The binder covers a stretch of β-strands and neighbouring loops on a DUF3168 domain-containing protein, a surface that mixes nonpolar side chains with polar ones. It is a 65-residue minibinder that meets this surface with two helices.

Target sequence: MISTISELLESHLYTIANQLNLQIVYKNIAATPNDEIYLKSNILPAITTCFDLDGESRIYKGVYQVSVVAPINTGKSRSQQIVESIIKHFQLNLELKKGTFSLYINSVPSAYPAITDKTTYTIPISMNYRADTI

Starting binder sequence: SDDDDEEMLELFQQELDRLAQKMQGEDDDDDDDDDEEEDARELYRVLRAQYQELQARIERRRRHQ

The two are predicted to dock like this:
Amino acid sequence: MISTISELLESHLYTIANQLNLQIVYKNIAATPNDEIYLKSNILPAITTCFDLDGESRIYKGVYQVSVVAPINTGKSRSQQIVESIIKHFQLNLELKKGTFSLYINSVPSAYPAITDKTTYTIPISMNYRADTI
Amino acid sequence: SDDDDEEMLELFQQELDRLAQKMQGEDDDDDDDDDEEEDARELYRVLRAQYQELQARIERRRRHQ
């Protein structure tokens, strides 16, 4: 079930968001902070799952995307520092656990060129994850 | 690695297809909330740019192997 994956990933994001004094917006609604940098979180689960041979384990794969959204007039220095902090916080081989459920970041997180709108720019960060029930 | 990037590209494409269907009302004129359609359009715009960039990165890597 995706809810445990979402809980692990977004709780981990909340930790770094708090340290950086940033809000996370889970929907694209007008309740975003004015003139402030904020984060968005998206999970792209793979349609196909894999099993271990024991028949009781499931392997869940997907992409986690964190977007750093800044007002268009914001200098890139602070937003890039935030991007670097998030990349380090979700570094390759990070393990997140709840009981016997384990999630791993299994690629180096990658930032993409900023995408500009009239009022903001967005720096997306994406990484592969793999989660297992053992 | 190349396998991880190809998997990410496939997932980007799958999500782009899903968002495109959502924005086009493939549910036979269901009256979707405007907020949900706007969310889909913004994510689509971001993912399309990511897809293009990731595809270019894969092509550059292949030329240097």

All structures and effects on binding here come from a prediction model, so they are presumably sensible estimates rather than measurements. Every substitution is made in the binder, and each design is built on and compared with the current lead, initially the starting sequence.

Problem: Q14, in helix 1, rests against target I47. What does Q14→R do?

Solution: Predicted affinity is lower. Arginine still rests against target I47, so the contacts do not explain the drop.

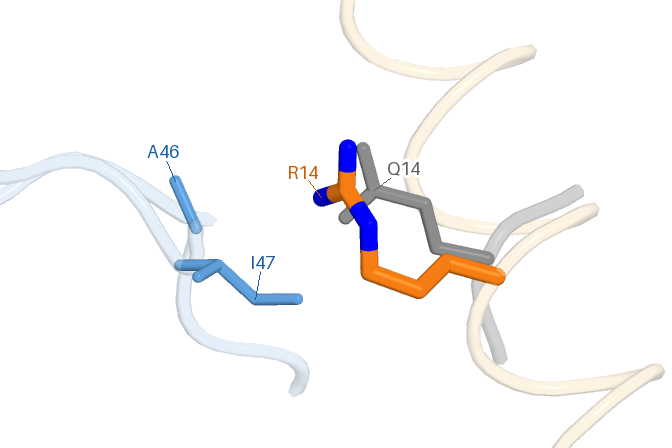
Q14→R beside target A46 and I47, with the old side chain gray, the new one orange and target residues blue. Dashes in these pictures mark polar contacts in a single prediction; a bond that most other predictions lack is treated as absent in the text.

Problem: L11, in helix 1, lies against target A46, G62 and V63. How does L11→K fare?

Solution: Predicted affinity is about the same, and leucine stays. Lysine keeps those contacts, reaches target K61 and hydrogen-bonds to the backbone of target G62. Its long carbon chain probably stands in for leucine.

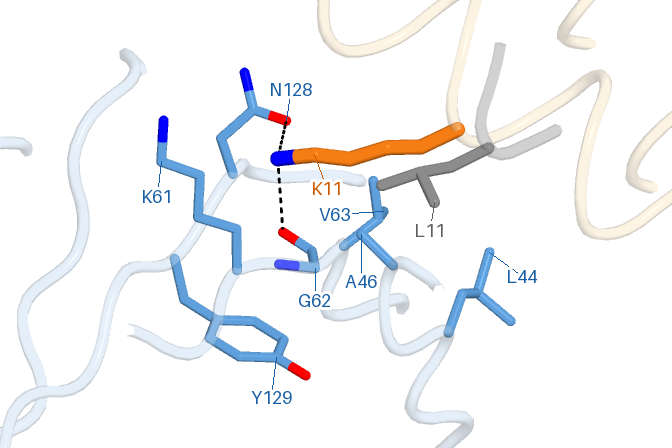
L11→K with target A46, K61, G62 and V63.

Problem: E53, in helix 2, touches target Y112 and P113. What follows from E53→D?

Solution: The design is predicted to bind more weakly. Aspartate touches the same pair but, being one carbon shorter, may cover them less well.

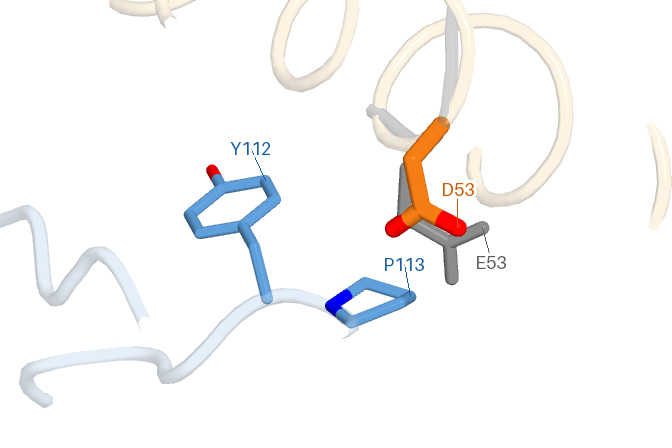
E53→D with target Y112 and P113.

Problem: E42, in helix 2, sits near target D117, another negative charge. What happens with E42→L?

Solution: By the model, binding is far less likely, and the binder cannot be placed reliably. Removing a like charge might seem helpful, and the contacts leave this result unexplained.

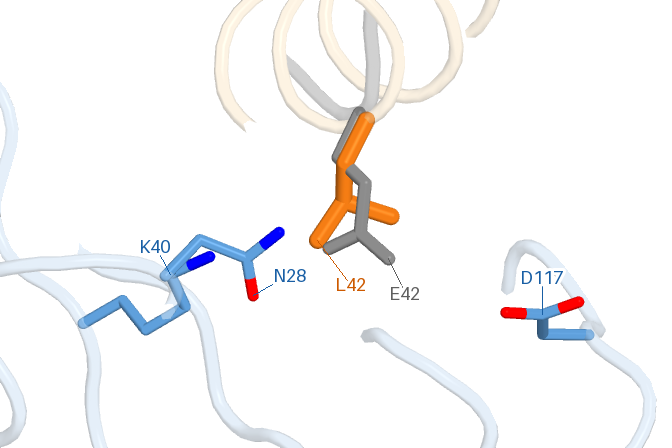
E42→L laid onto the current lead's pose, near target N28, K40 and D117.

Problem: In helix 2, L47 touches target L44, while R57 lies against target Y112 and hydrogen-bonds to target S110 and the A111 backbone. What does L47→E + R57→N do?

Solution: Predicted affinity is much lower, with no dependable arrangement of the complex. A charge beside the target's leucine could be costly, as could asparagine's shorter reach, but their effects cannot be separated.

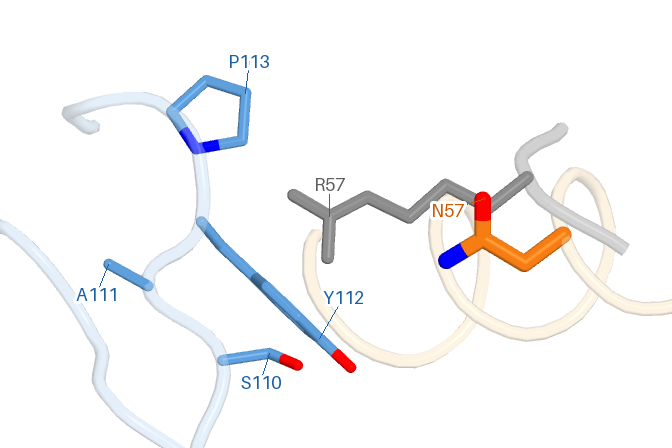
R57→N with target S110, A111, Y112 and P113.

Problem: F12, in helix 1, presses against target L44. How does F12→Y compare?

Solution: This design is predicted to bind far more weakly. Tyrosine still meets target L44, but the binder shifts: its D4 leaves target S107, and its M8 leaves target V63 and M127. The added hydroxyl may not fit the original arrangement.

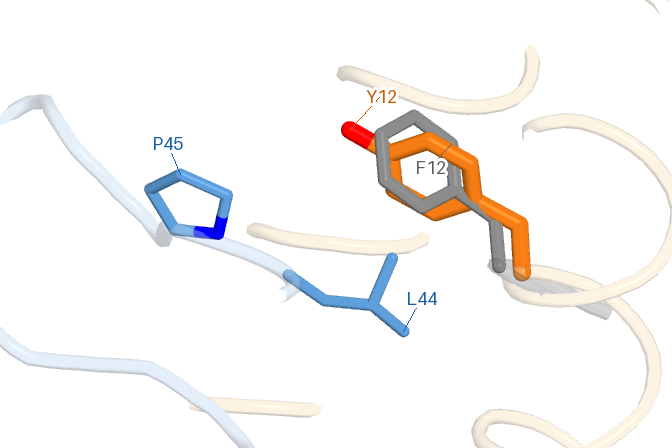
F12→Y near target L44 and P45, with the old binder laid onto the new pose.

Problem: What if the same contact with target L44 is changed by F12→L?

Solution: Predicted affinity is lower. Leucine only grazes target L44, suggesting that it fills the space less fully than the ring.

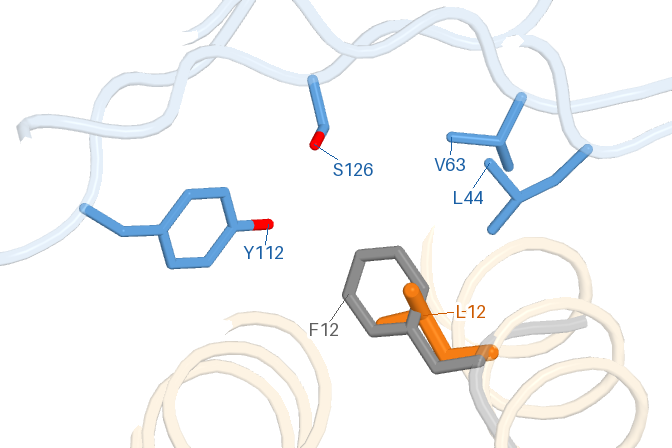
F12→L with target L44, V63, Y112 and S126.

Problem: F12 and its helix 1 neighbour E15 both touch target L44. What comes of F12→M + E15→R?

Solution: The model makes binding much less likely. Arginine still touches target L44, while methionine loses it and only brushes target Y112 and S126. Losing the ring, reversing the charge or both may be responsible.

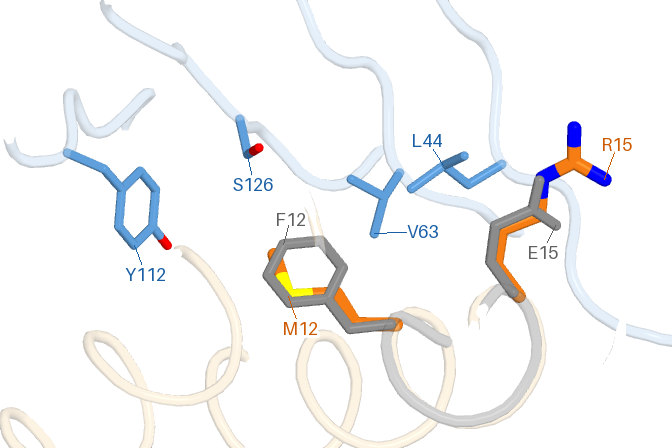
F12→M + E15→R with target L44, V63, Y112 and S126.

Problem: E15 lies against target L44 without hydrogen-bonding to it. What does E15→N do?

Solution: Predicted affinity is higher, and this design becomes the current lead. Asparagine keeps the contact and hydrogen-bonds to the backbone of target L44 and P45. Its amide can donate hydrogen bonds, which glutamate cannot, and that probably helps. Elsewhere, binder E7 gains a salt bridge to target K61, and binder F12 trades target L44 for V63.

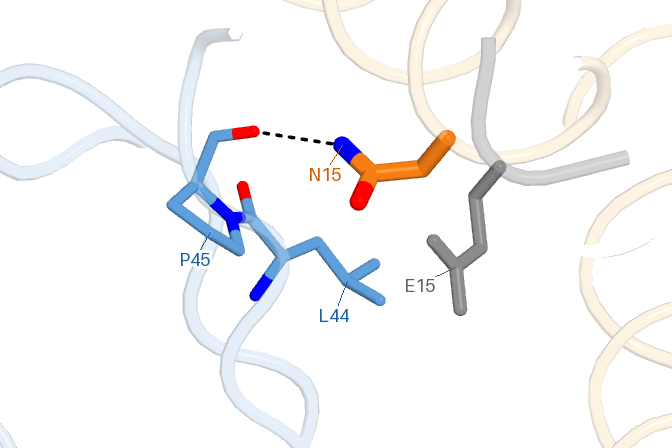
E15→N with target L44 and P45.

Problem: Q50, in helix 2, hydrogen-bonds to target Q65 and S126 and touches target Y112 and P124. How does Q50→D fare?

Solution: The design is predicted to bind much more weakly. The binder sits differently, with aspartate hydrogen-bonding to target T48 and the I47 backbone. It is probably too short to bridge the original partners.

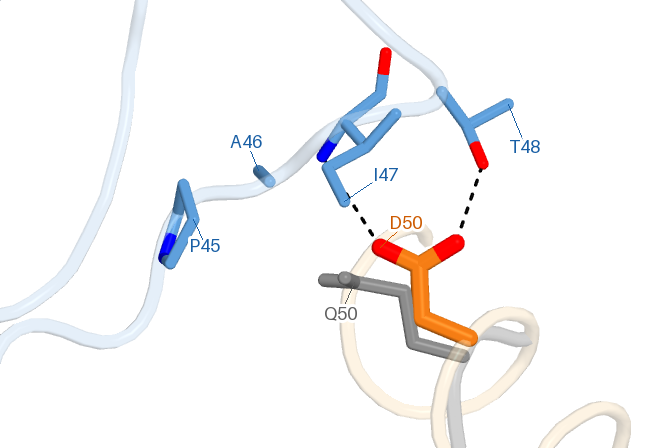
Q50→D near target I47 and T48, with the old binder laid onto the new pose.

Problem: E53 still rests on target Y112 and P113. What about E53→H?

Solution: Predicted affinity is essentially unchanged, so glutamate stays. Histidine keeps both contacts, although binder R57 loses its hydrogen bonds to target S110 and A111. Reach may matter more than charge at position 53.

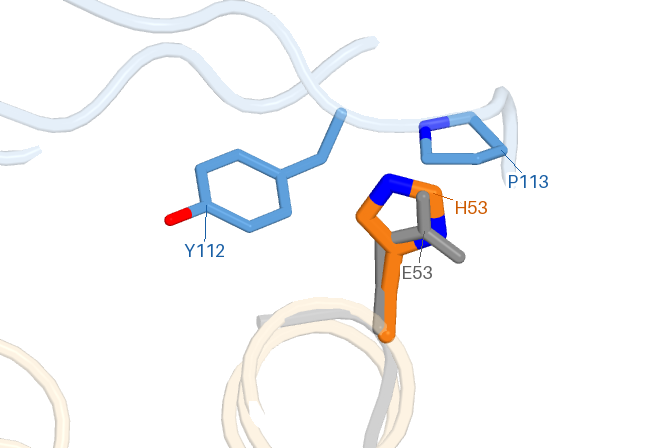
E53→H with target Y112 and P113.

Problem: In helix 2, V46 nestles against target I115 and P124, and L54 only skims target Y112. What does V46→W + L54→Y do?

Solution: Binding is far less likely by the model, which finds no trustworthy placement. Tryptophan may be too bulky for valine's space, though the tyrosine could also contribute.

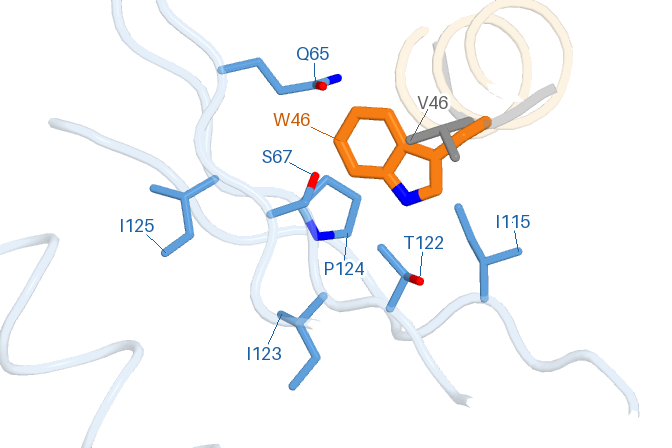
V46→W laid onto the current lead's pose, near target Q65, S67, I115 and P124.

Problem: In helix 1, M8 lies across target S126, M127 and N128, and N15 hydrogen-bonds to the backbone of target L44 and P45. What follows from M8→R + N15→Q?

Solution: Predicted affinity is lower. Arginine hydrogen-bonds to target S107, S110, Y112 and N128 and to nearby backbone, while glutamine keeps the bond to target P45 but loses that to L44. The cost of burying a charge, or the longer amide's poorer fit, may outweigh the new bonds.

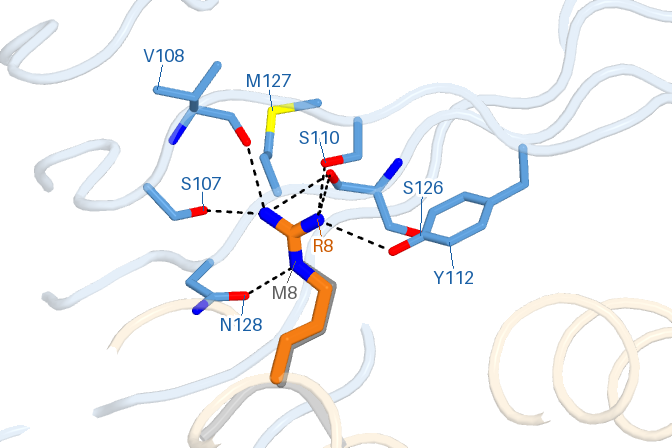
M8→R with target S107, S110, Y112, S126 and N128.

Problem: E7, in helix 1, forms a salt bridge with target K61. How does E7→V compare?

Solution: The design is predicted to bind about as tightly, and the current lead stands. Valine loses the bridge and only brushes target N128. The bridge probably adds little, as is common for charge pairs exposed to water.

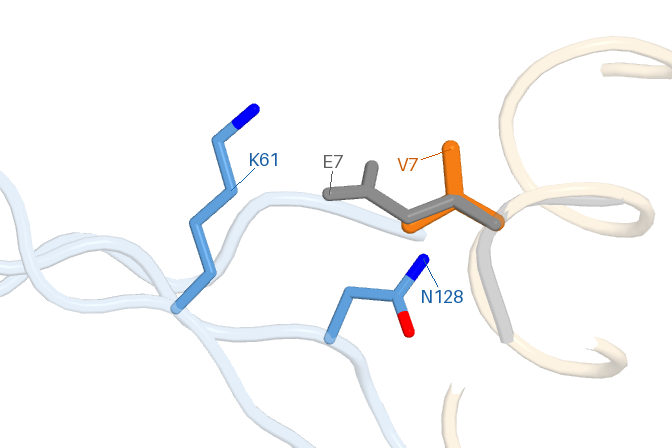
E7→V with target K61 and N128.

Problem: M8 covers target S126, M127 and N128. What does M8→R do alone?

Solution: By the model, this design is less likely to bind. The binder takes a different position, where arginine scarcely reaches target I43 and L44. Uncharged methionine seems to suit the original site better, and the hydrogen bonds modelled earlier for arginine do not recur.

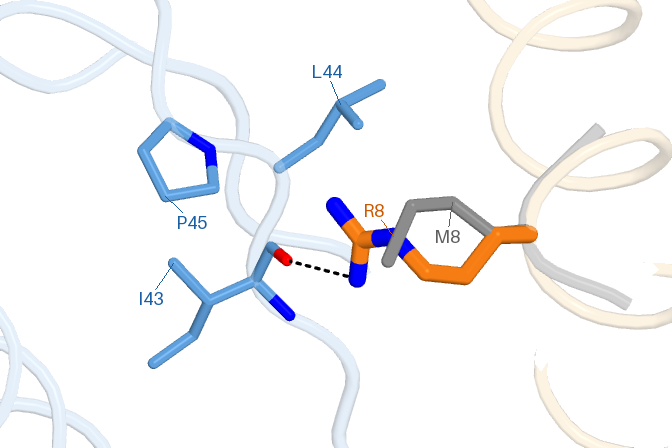
M8→R near target I43, L44 and P45, with the old binder laid onto the new pose.

Problem: L47 touches target L44, while Q50 hydrogen-bonds to target Q65 and S126 and rests on target Y112 and P124. What comes of L47→T + Q50→E?

Solution: The design is predicted to bind more tightly and becomes the current lead. Threonine adds a hydrogen bond to target Q65, and glutamate keeps glutamine's partners while also lying against that residue. Binder F12 and L43 now cover target L44. The gain may come from surrounding target Q65 with polar partners of suitable length, but neither substitution can be credited alone.

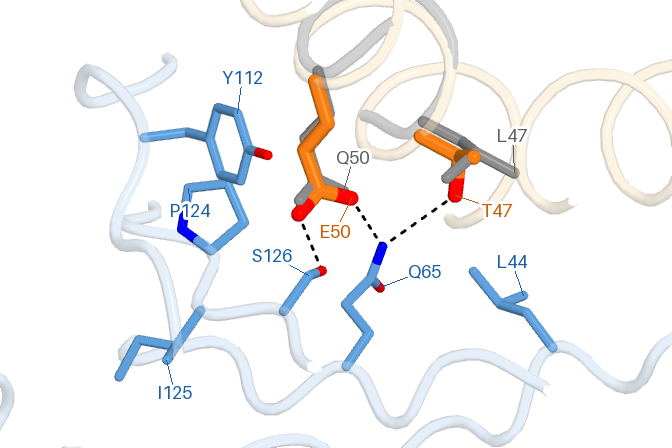
L47→T + Q50→E with target L44, Q65, Y112, P124 and S126.

The best design overall carries E15→N + L47→T + Q50→E. Its predicted affinity is far higher than that of the starting binder, and its interface is modelled with confidence.

Final binder sequence: SDDDDEEMLELFQQNLDRLAQKMQGEDDDDDDDDDEEEDARELYRVTRAEYQELQARIERRRRHQ

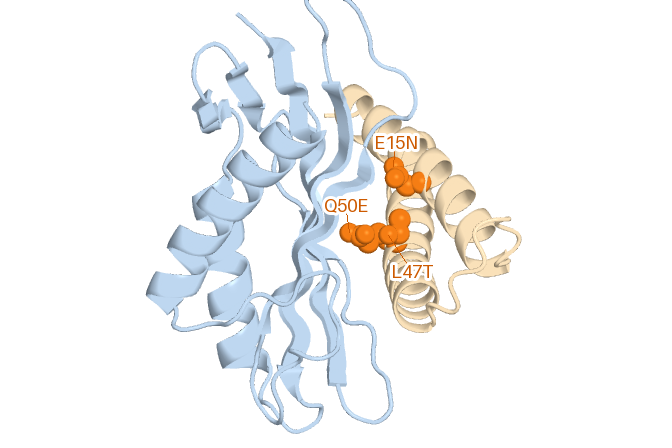
The whole final complex, with the target pale blue, the binder pale orange and the side chains of E15→N + L47→T + Q50→E as orange spheres.

On helix 1, the predictions favor nonpolar packing beside a well-placed amide: methionine at 8 over target S126 to N128, phenylalanine at 12 against target L44 and V63, and asparagine at 15 bonding to the backbone of target L44 and P45. Binder position 11 accepts leucine or lysine, and position 7 can do without its salt bridge.

On helix 2, they favor threonine at 47 together with glutamate at 50, both bonding to target Q65 and the latter also to target S126. They also support keeping compact valine at 46 against target I115 and P124, and glutamate or histidine at 53 over target Y112 and P113.

In the binder, the predictions argue against arginine at 8 or 14, tyrosine or leucine at 12, leucine at 42, and short aspartate at 50 or 53. Arginine or glutamine at 15, tryptophan at 46 and glutamate at 47 are also suspect, though each appears only alongside another substitution.